Mutations in an antibody Fv modeled against a DUF4240 domain-containing protein

The target, a DUF4240 domain-containing protein from Bacteroidota: MKNIIYKILWSTIEDFVGLWEILWELNSLLPEKSHKENLESVRKILKYFLEQNLVTFYMNKWGNDELEGLSSNEAILFLKDEKYWNAPAINEMCIKIGNTEKGEKFYNEELVSDFI

The starting Fv, with VH and VL each numbered sequentially: VH: DVQLQESGPSLVKPSQTLSLTCSVTGDIKFFKAWSWIRKFPGNRLEYMGYVTRSGKSNYNPSLKSRISITRDTSKNQYYLDLNSVTTEDTATYYCANGRLSYWGQGTLVTVSA VL: DIVLTQSPATLSVTPGNSVSLSCRASQSLYFYLHWYQQKSHESPRLLIKFANMLESGIPSRFSGSGSGTDFTLSINSVETEDFGMYFCQQSLDTIRTFGGGTKLEIK

The two are predicted to dock like this:
Amino acid sequence: MKNIIYKILWSTIEDFVGLWEILWELNSLLPEKSHKENLESVRKILKYFLEQNLVTFYMNKWGNDELEGLSSNEAILFLKDEKYWNAPAINEMCIKIGNTEKGEKFYNEELVSDFI
Amino acid sequence: DVQLQESGPSLVKPSQTLSLTCSVTGDIKFFKAWSWIRKFPGNRLEYMGYVTRSGKSNYNPSLKSRISITRDTSKNQYYLDLNSVTTEDTATYYCANGRLSYWGQGTLVTVSA
Amino acid sequence: DIVLTQSPATLSVTPGNSVSLSCRASQSLYFYLHWYQQKSHESPRLLIKFANMLESGIPSRFSGSGSGTDFTLSINSVETEDFGMYFCQQSLDTIRTFGGGTKLEIK
Repeated sequence: MKNIIYKILWSTIEDFVGLWEILWELNSLLPEKSHKENLESVRKILKYFLEQNLVTFYMNKWGNDELEGLSSNEAILFLKDEKYWNAPAINEMCIKIGNTEKGEKFYNEELVSDFI
Repeated sequence: DVQLQESGPSLVKPSQTLSLTCSVTGDIKFFKAWSWIRKFPGNRLEYMGYVTRSGKSNYNPSLKSRISITRDTSKNQYYLDLNSVTTEDTATYYCANGRLSYWGQGTLVTVSA
Repeated sequence: DIVLTQSPATLSVTPGNSVSLSCRASQSLYFYLHWYQQKSHESPRLLIKFANMLESGIPSRFSGSGSGTDFTLSINSVETEDFGMYFCQQSLDTIRTFGGGTKLEIK
């Protein structure tokens, strides 16, 4: 689980990634777990990242380059919305995730050792 | 819209340093990490390394002693320096984003005496 | 290093027929395998990410399958604009590697 958490955090350092892409990454890493189990795990991991200010969520219309940042409180509410866990069609609103400076520091210094 | 464009010399002499610039136009907050890739004659692709927004770099071990990838955030530019080149470094050089989903057009660099 | 072996090296096909291109990895990649197309004088173009996820704007005749060590890119009813080079690329390691490529050419 720890290595999975760092893999997910790296994905947010590498690029802006969609919620559905993070879920899909976990499904790929843990294919023996159900989709529902992996969704709940991703929700917990991302909630931790938001509470620790390791990432920011962004509203994005799929297919353009505009990103509208969300507060951590707003972002936590979006974790529960089933709509954003599926790949969007062109021009459909989606949630993207990017790291903060603190998030990259936590990744580089392996500071997420006591969570989950 | 985001565009990546490589620039630099097309001819470099052996033992010199190859220096290339990747210029990014558009909303750069859309990109997090930046990569350099090269394509040799014969269609072999080699990932060279990356730099993150914070300036941390990591390199292909085969190039580690010769390569530097850096950035200037005030200019939206990313740089590749490859030291002590030989004719085996002749390639088309590309910059790309972290996930390799956006690529520059590429620039052919020939290393020749 | 993670080695990716693509086969065949060259694949000749008549437009309208379907083809499959193979990529084999030296270790399990899970689904961290991506497919690129490169036509003459163009930059590589991402087709498929995470083994089977079609990139936005890519025609639905392209599809990807496989996981672990064995991956396939399929092109259903090849069109003339599809000829060119195809590369697989792994991202399990932050220092990526590419396959040697498959050239798709007109028969």

All structures here are models, and the effects on binding are computed estimates that no experiment has tested.

(1) The first round mutates VH phenylalanine 30 to tryptophan, VL tyrosine 32 to phenylalanine and VL threonine 94 to methionine. On the target, these residues contact Asp65 and Leu67; Lys7, Leu29 and the hydrogen-bond partner Glu25; and Trp10, respectively. Predicted binding is essentially unchanged, so the starting design remains the parent. VL Phe32 loses the Glu25 bond, while VH Trp30 trades Asp65 for Phe16 and VL Met94 also reaches Tyr107. Gains and losses may cancel.

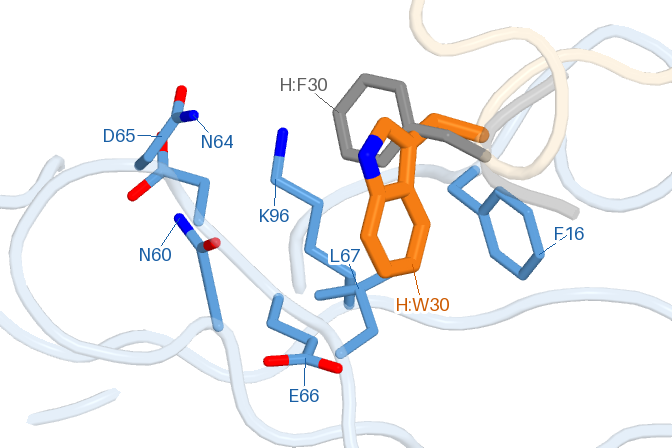
VH phenylalanine 30 to tryptophan, with the old side chain gray, the new one orange, and target residues, including Phe16, Asp65 and Leu67, blue. Only one of the repeated predictions is pictured each time, with dashes for its possible hydrogen bonds; the text counts only contacts that most of the models share.

(2) VH phenylalanine 31 to leucine accompanies VL tyrosine 32 to histidine and VL arginine 96 to isoleucine. VH Phe31 grazes target Phe16, VL Tyr32 bonds to target Glu25, and VL Arg96 forms a salt bridge with target Glu14. The predicted effect is strongly negative, and the parent stays. The variant cannot be positioned reliably. Leaving Glu14 without its positive partner is one plausible cause.

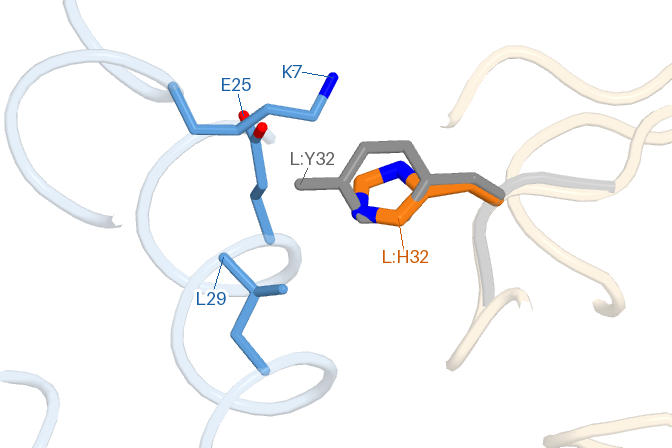
VL tyrosine 32 to histidine, overlaid on the parent's pose beside target Lys7, Glu25 and Leu29.

(3) The mutations are VH alanine 33 to tyrosine and VL methionine 53 to asparagine, at positions resting against target Glu14 and Trp24, respectively. The variant is expected to be a much weaker binder and is dropped. No dependable complex emerges, possibly because a rigid aromatic ring does not fit where a methyl group sat.

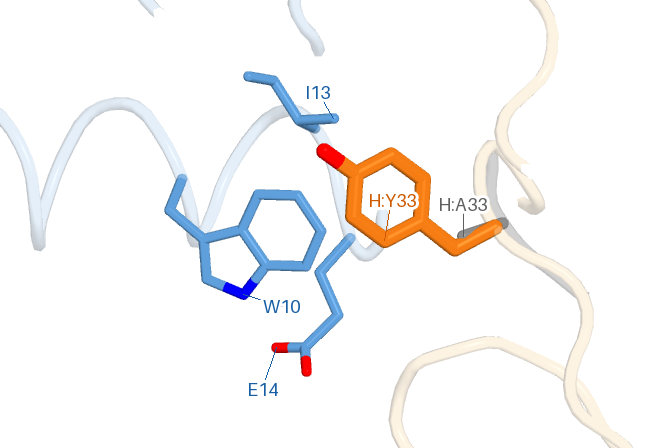
VH alanine 33 to tyrosine, overlaid on the parent's pose near target Trp10, Ile13 and Glu14.

(4) This round changes only VH alanine 33 to isoleucine, in CDR-H1, where the alanine meets target Glu14. The mutation is predicted to improve binding and gives the new parent. VH Ile33 retains that contact and extends to target Trp10 and Ile13, while VH Asp27 comes against target Asp65. The branched aliphatic chain probably fills hydrophobic space that alanine leaves empty.

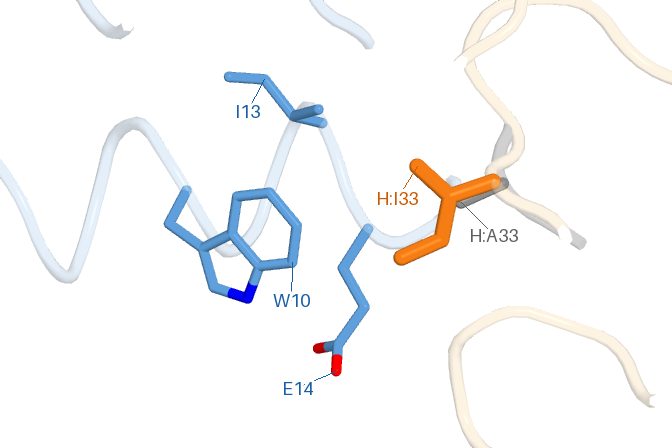
VH alanine 33 to isoleucine among target Trp10, Ile13 and Glu14.

(5) VH glycine 98 to arginine is paired with VL phenylalanine 50 to tyrosine. The glycine, in CDR-H3, only brushes target Glu14, and the phenylalanine lies against target Trp24. Together they are predicted to impair binding severely, and neither is kept. The binding geometry becomes uncertain. Although arginine complements glutamate in charge, this loop may lack room for it; the added hydroxyl on VL could also contribute.

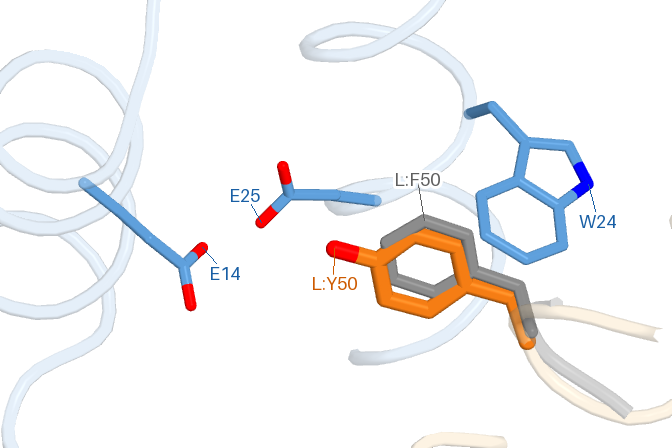
VL phenylalanine 50 to tyrosine, overlaid on the parent's pose with target Glu14, Trp24 and Glu25.

(6) CDR-L1 receives VL leucine 29 to isoleucine and VL phenylalanine 31 to glutamine. The leucine makes no persistent target contact, whereas the phenylalanine leans on target Trp24 and Ser28. The predicted effect is positive, and both mutations carry forward. VL Gln31 leaves Trp24 but forms a backbone hydrogen bond to Ser28, and VH Phe30 gains target Glu66. The new bond may explain the benefit, although VL Ile29, still away from the target, could help shape the loop.

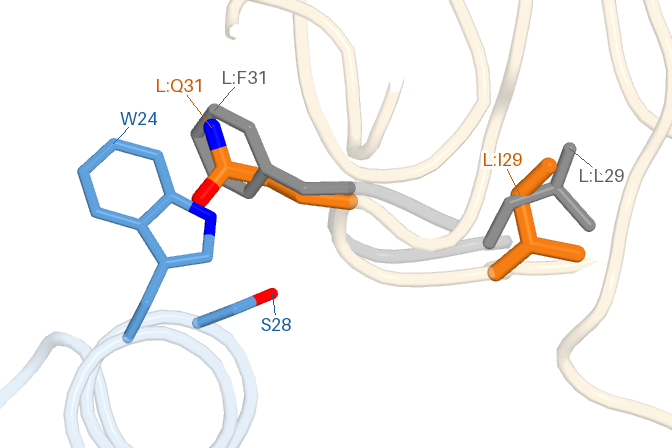
VL phenylalanine 31 to glutamine and leucine 29 to isoleucine, with target Trp24 and Ser28.

(7) Next come VL tyrosine 30 to arginine and VL methionine 53 to leucine. The tyrosine covers target Ser28 and Leu29, and the methionine contacts target Trp24. A much weaker binder is expected, so the parent is retained. VL Leu53 still meets Trp24. VL Arg30 bonds to the backbone of target Leu29 but leaves Ser28, and VL Gln31 loses its bond there. Disturbed CDR-L1 packing is the likelier explanation.

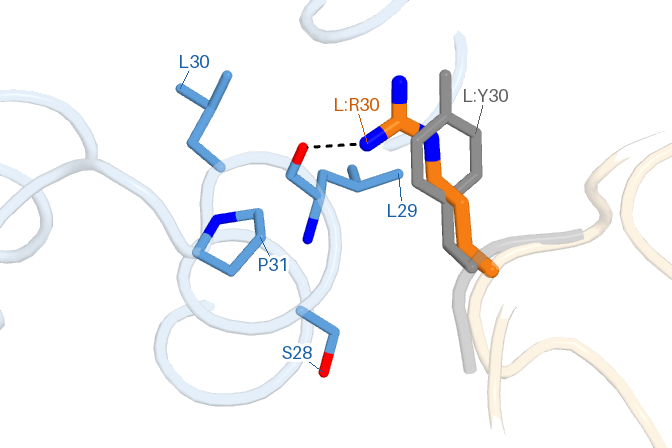
VL tyrosine 30 to arginine beside target Ser28, Leu29, Leu30 and Pro31.

(8) This round mutates VH lysine 29 to valine and VH isoleucine 33 to tyrosine. The lysine scarcely reaches target Phe16, while the isoleucine nests against target Trp10, Ile13 and Glu14. The predicted effect is strongly negative, and the pair is discarded. As in round 3, a variant bearing VH Tyr33 has no reliable placement, which suggests a size limit here, though neither round isolates it.

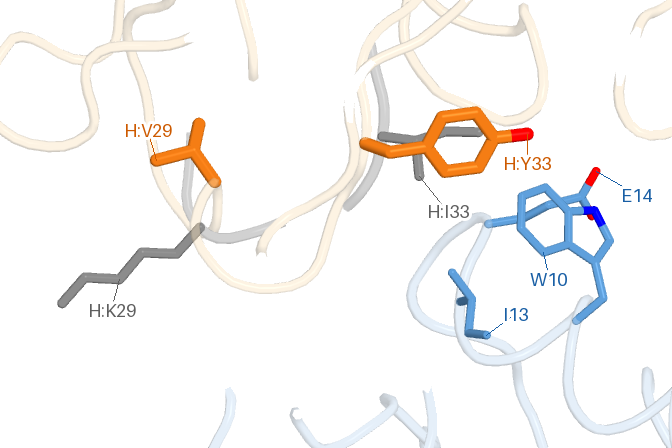
VH isoleucine 33 to tyrosine and lysine 29 to valine, with target Trp10, Ile13 and Glu14.

(9) VH lysine 29 to tyrosine is combined with VL methionine 53 to glutamine, replacing residues that graze target Phe16 and rest on target Trp24, respectively. The variant is expected to be a stronger binder and becomes the parent. VL Gln53 keeps the Trp24 contact, and VH Tyr29 only skims target Phe16 and Leu67. VL Phe50 gains target Glu25, while VH Phe30 loses Glu66. These small shifts do not clearly explain the gain.

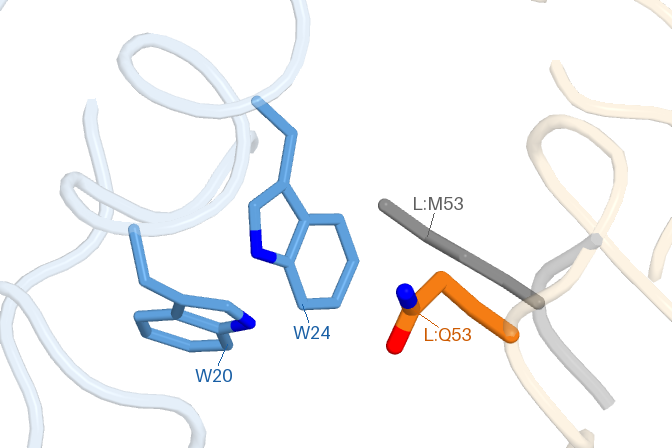
VL methionine 53 to glutamine near target Trp20 and Trp24.

(10) The mutations are VH threonine 52 to histidine and VL glutamine 53 to valine. The threonine, in CDR-H2, hydrogen-bonds to target Glu104, and the glutamine lies on target Trp24. They are predicted to impair binding greatly and are not retained. VH His52 bonds to the target Ile13 backbone instead, and VL Val53 loses Trp24. VH Phe30 gains a backbone bond with target Phe16, but VH Lys32 and Arg99 shed contacts. The rearranged interface apparently cannot compensate for leaving Glu104 and Trp24.

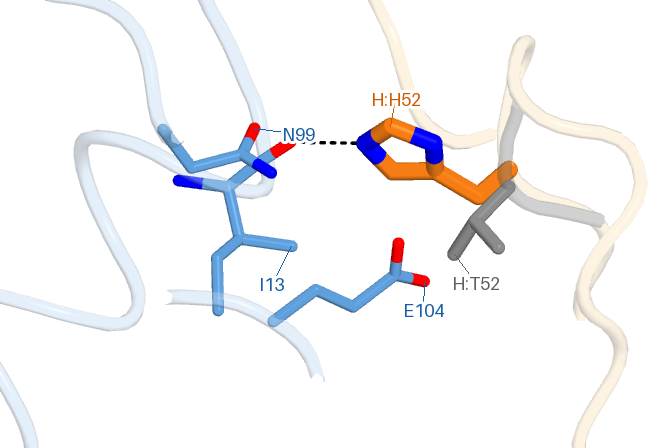
VH threonine 52 to histidine with target Ile13, Asn99 and Glu104.

(11) The sole mutation is VL tyrosine 32 to arginine. The tyrosine packs against target Lys7, Glu25 and Leu29, with a hydrogen bond to Glu25. The predicted effect is strongly negative, leaving the parent in place. The arginine forms a salt bridge with Glu25 and a hydrogen bond to target Ser28, yet abandons Lys7, and VH Lys32 loses its bond to the target Asn99 backbone. Charge pairing seems a poor substitute for the ring's fit, and Lys7 may repel the new charge.

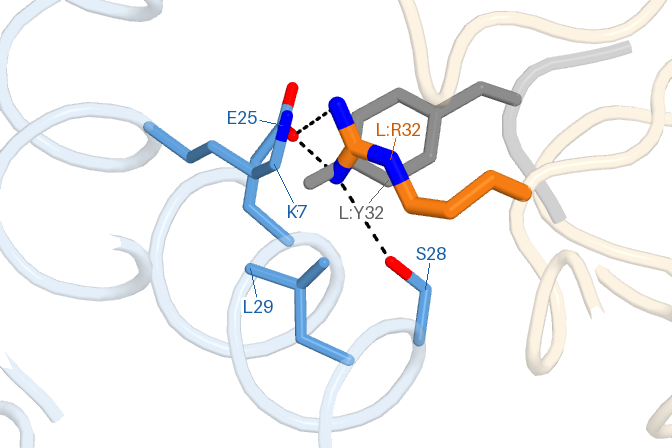
VL tyrosine 32 to arginine among target Lys7, Glu25, Ser28 and Leu29.

(12) VH tyrosine 29 to leucine joins VL tyrosine 32 to phenylalanine. The first residue skims target Phe16 and Leu67, and the second bonds to target Glu25. A weaker binder is expected, and the parent stands. VH Leu29 makes the same marginal contacts, while VL Phe32 preserves the packing without the hydrogen bond. The missing hydroxyl is a likely cause, although the same mutation, with different partners, brings no net predicted loss in round 1.

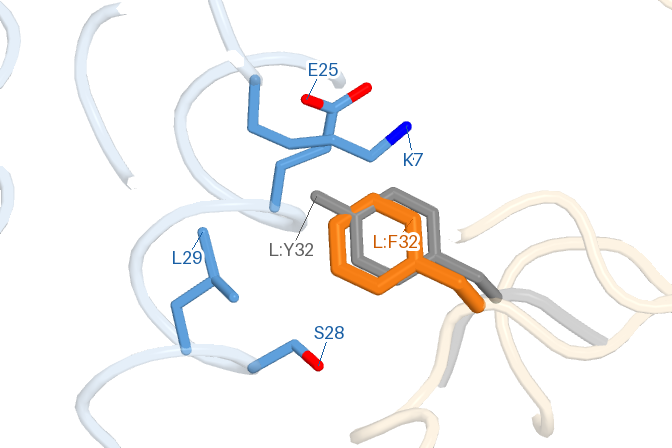
VL tyrosine 32 to phenylalanine with target Lys7, Glu25, Ser28 and Leu29.

(13) CDR-H1 receives VH isoleucine 28 to valine, phenylalanine 30 to serine and phenylalanine 31 to isoleucine. VH Ile28 has no lasting target contact, Phe30 rests on target Asp65, and Phe31 grazes target Phe16. The combination is predicted to improve binding and is adopted as the parent. The new residues hardly engage the target. However, VH Lys32 exchanges its bond to the target Asn99 backbone for one to the Thr12 backbone, and VH Arg99 gains a salt bridge with target Asp15. Smaller side chains may let these neighbors settle more favorably.

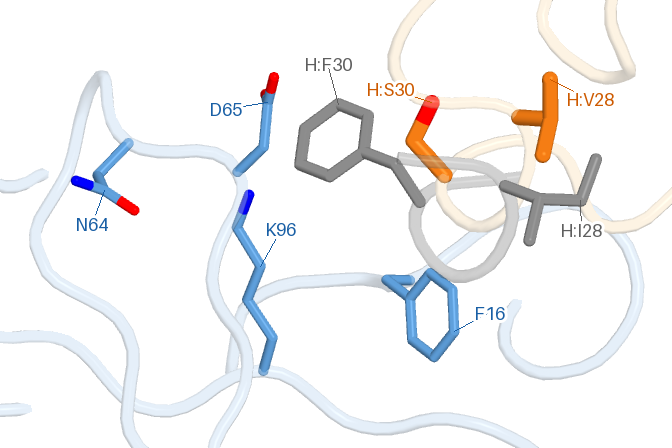
VH phenylalanine 30 to serine and isoleucine 28 to valine, with target Phe16, Asn64, Asp65 and Lys96.

(14) VH arginine 53 to leucine accompanies VL tyrosine 30 to arginine and VL tyrosine 32 to tryptophan. The arginine brushes target Phe16, while the tyrosines together cover target Lys7, Glu25, Ser28 and Leu29. This variant is expected to be a far weaker binder and is set aside. VH Leu53 makes no stable contact, VL Arg30 again leaves Ser28, and VL Trp32 packs broadly without bonding to Glu25. Losing both tyrosines probably accounts for much of the decline.

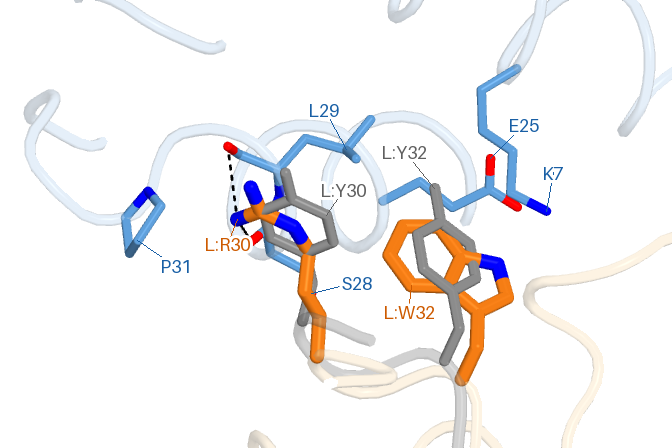
VL tyrosine 32 to tryptophan and tyrosine 30 to arginine, with target Lys7, Glu25, Ser28, Leu29 and Pro31.

(15) This round mutates VH arginine 53 to phenylalanine, serine 54 to threonine and glycine 98 to glutamine. The serine hydrogen-bonds to target Glu104, while the arginine and glycine lightly contact target Phe16 and Glu14, respectively. The predicted effect is strongly negative, and the parent is kept. VH Thr54 preserves the Glu104 bond, and VH Phe53 lacks steady contact. VH Gln98 presses against target Trp10 and Glu14, while VL Ser91 loses its backbone bond to target Lys7. As in round 5, bulk at VH position 98 may disturb the fit.

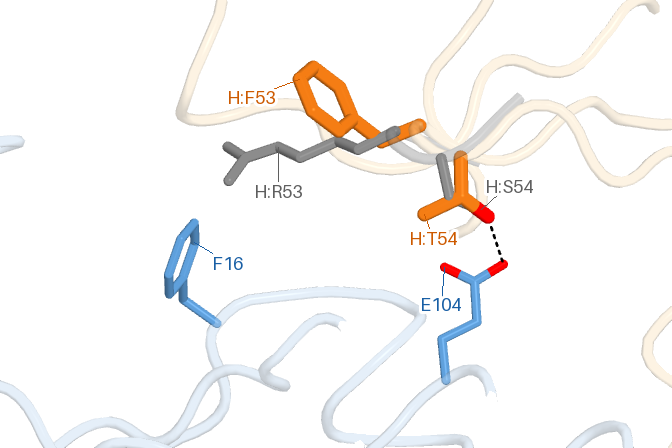
VH serine 54 to threonine and arginine 53 to phenylalanine, with target Phe16 and Glu104.

The best design is that of round 13, which also carries the mutations of rounds 4, 6 and 9. It is expected to be a much stronger binder than the starting Fv, and its interface is modeled with confidence.

Its sequence is: VH: DVQLQESGPSLVKPSQTLSLTCSVTGDVYSIKIWSWIRKFPGNRLEYMGYVTRSGKSNYNPSLKSRISITRDTSKNQYYLDLNSVTTEDTATYYCANGRLSYWGQGTLVTVSA VL: DIVLTQSPATLSVTPGNSVSLSCRASQSIYQYLHWYQQKSHESPRLLIKFANQLESGIPSRFSGSGSGTDFTLSINSVETEDFGMYFCQQSLDTIRTFGGGTKLEIK

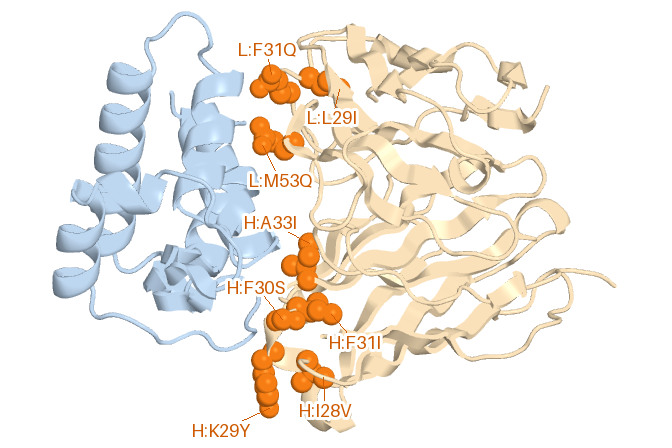
The final complex, with the target pale blue, the Fv pale orange and side chains that differ from the start as orange spheres.

For this target, the predictions favor a mid-sized aliphatic residue at VH position 33, where isoleucine meets target Trp10, Ile13 and Glu14, flanked at Trp10 by VH Tyr50 and VL Thr94. The acidic surface is matched by positive side chains: VL Arg96 at Glu14, VH Arg99 at Asp15 and Glu21, and VL Lys49 at Glu21. VH Lys32 hydrogen-bonds to target Thr12 and Asn99, and the small hydroxyl residues VH Thr52 and Ser54 to target Glu104. Along the target helix bearing Trp24, Glu25 and Ser28, the preferred design has tyrosines at VL positions 30 and 32 and glutamines at 31 and 53. VH positions 30 and 31 need not be aromatic.

The predictions argue most directly against arginine at VL position 32, despite its salt bridge. Tyrosine at VH position 33, large replacements for VH Gly98, histidine at VH position 52 and arginine at VL position 30 also appear best avoided, although each is seen only alongside other mutations.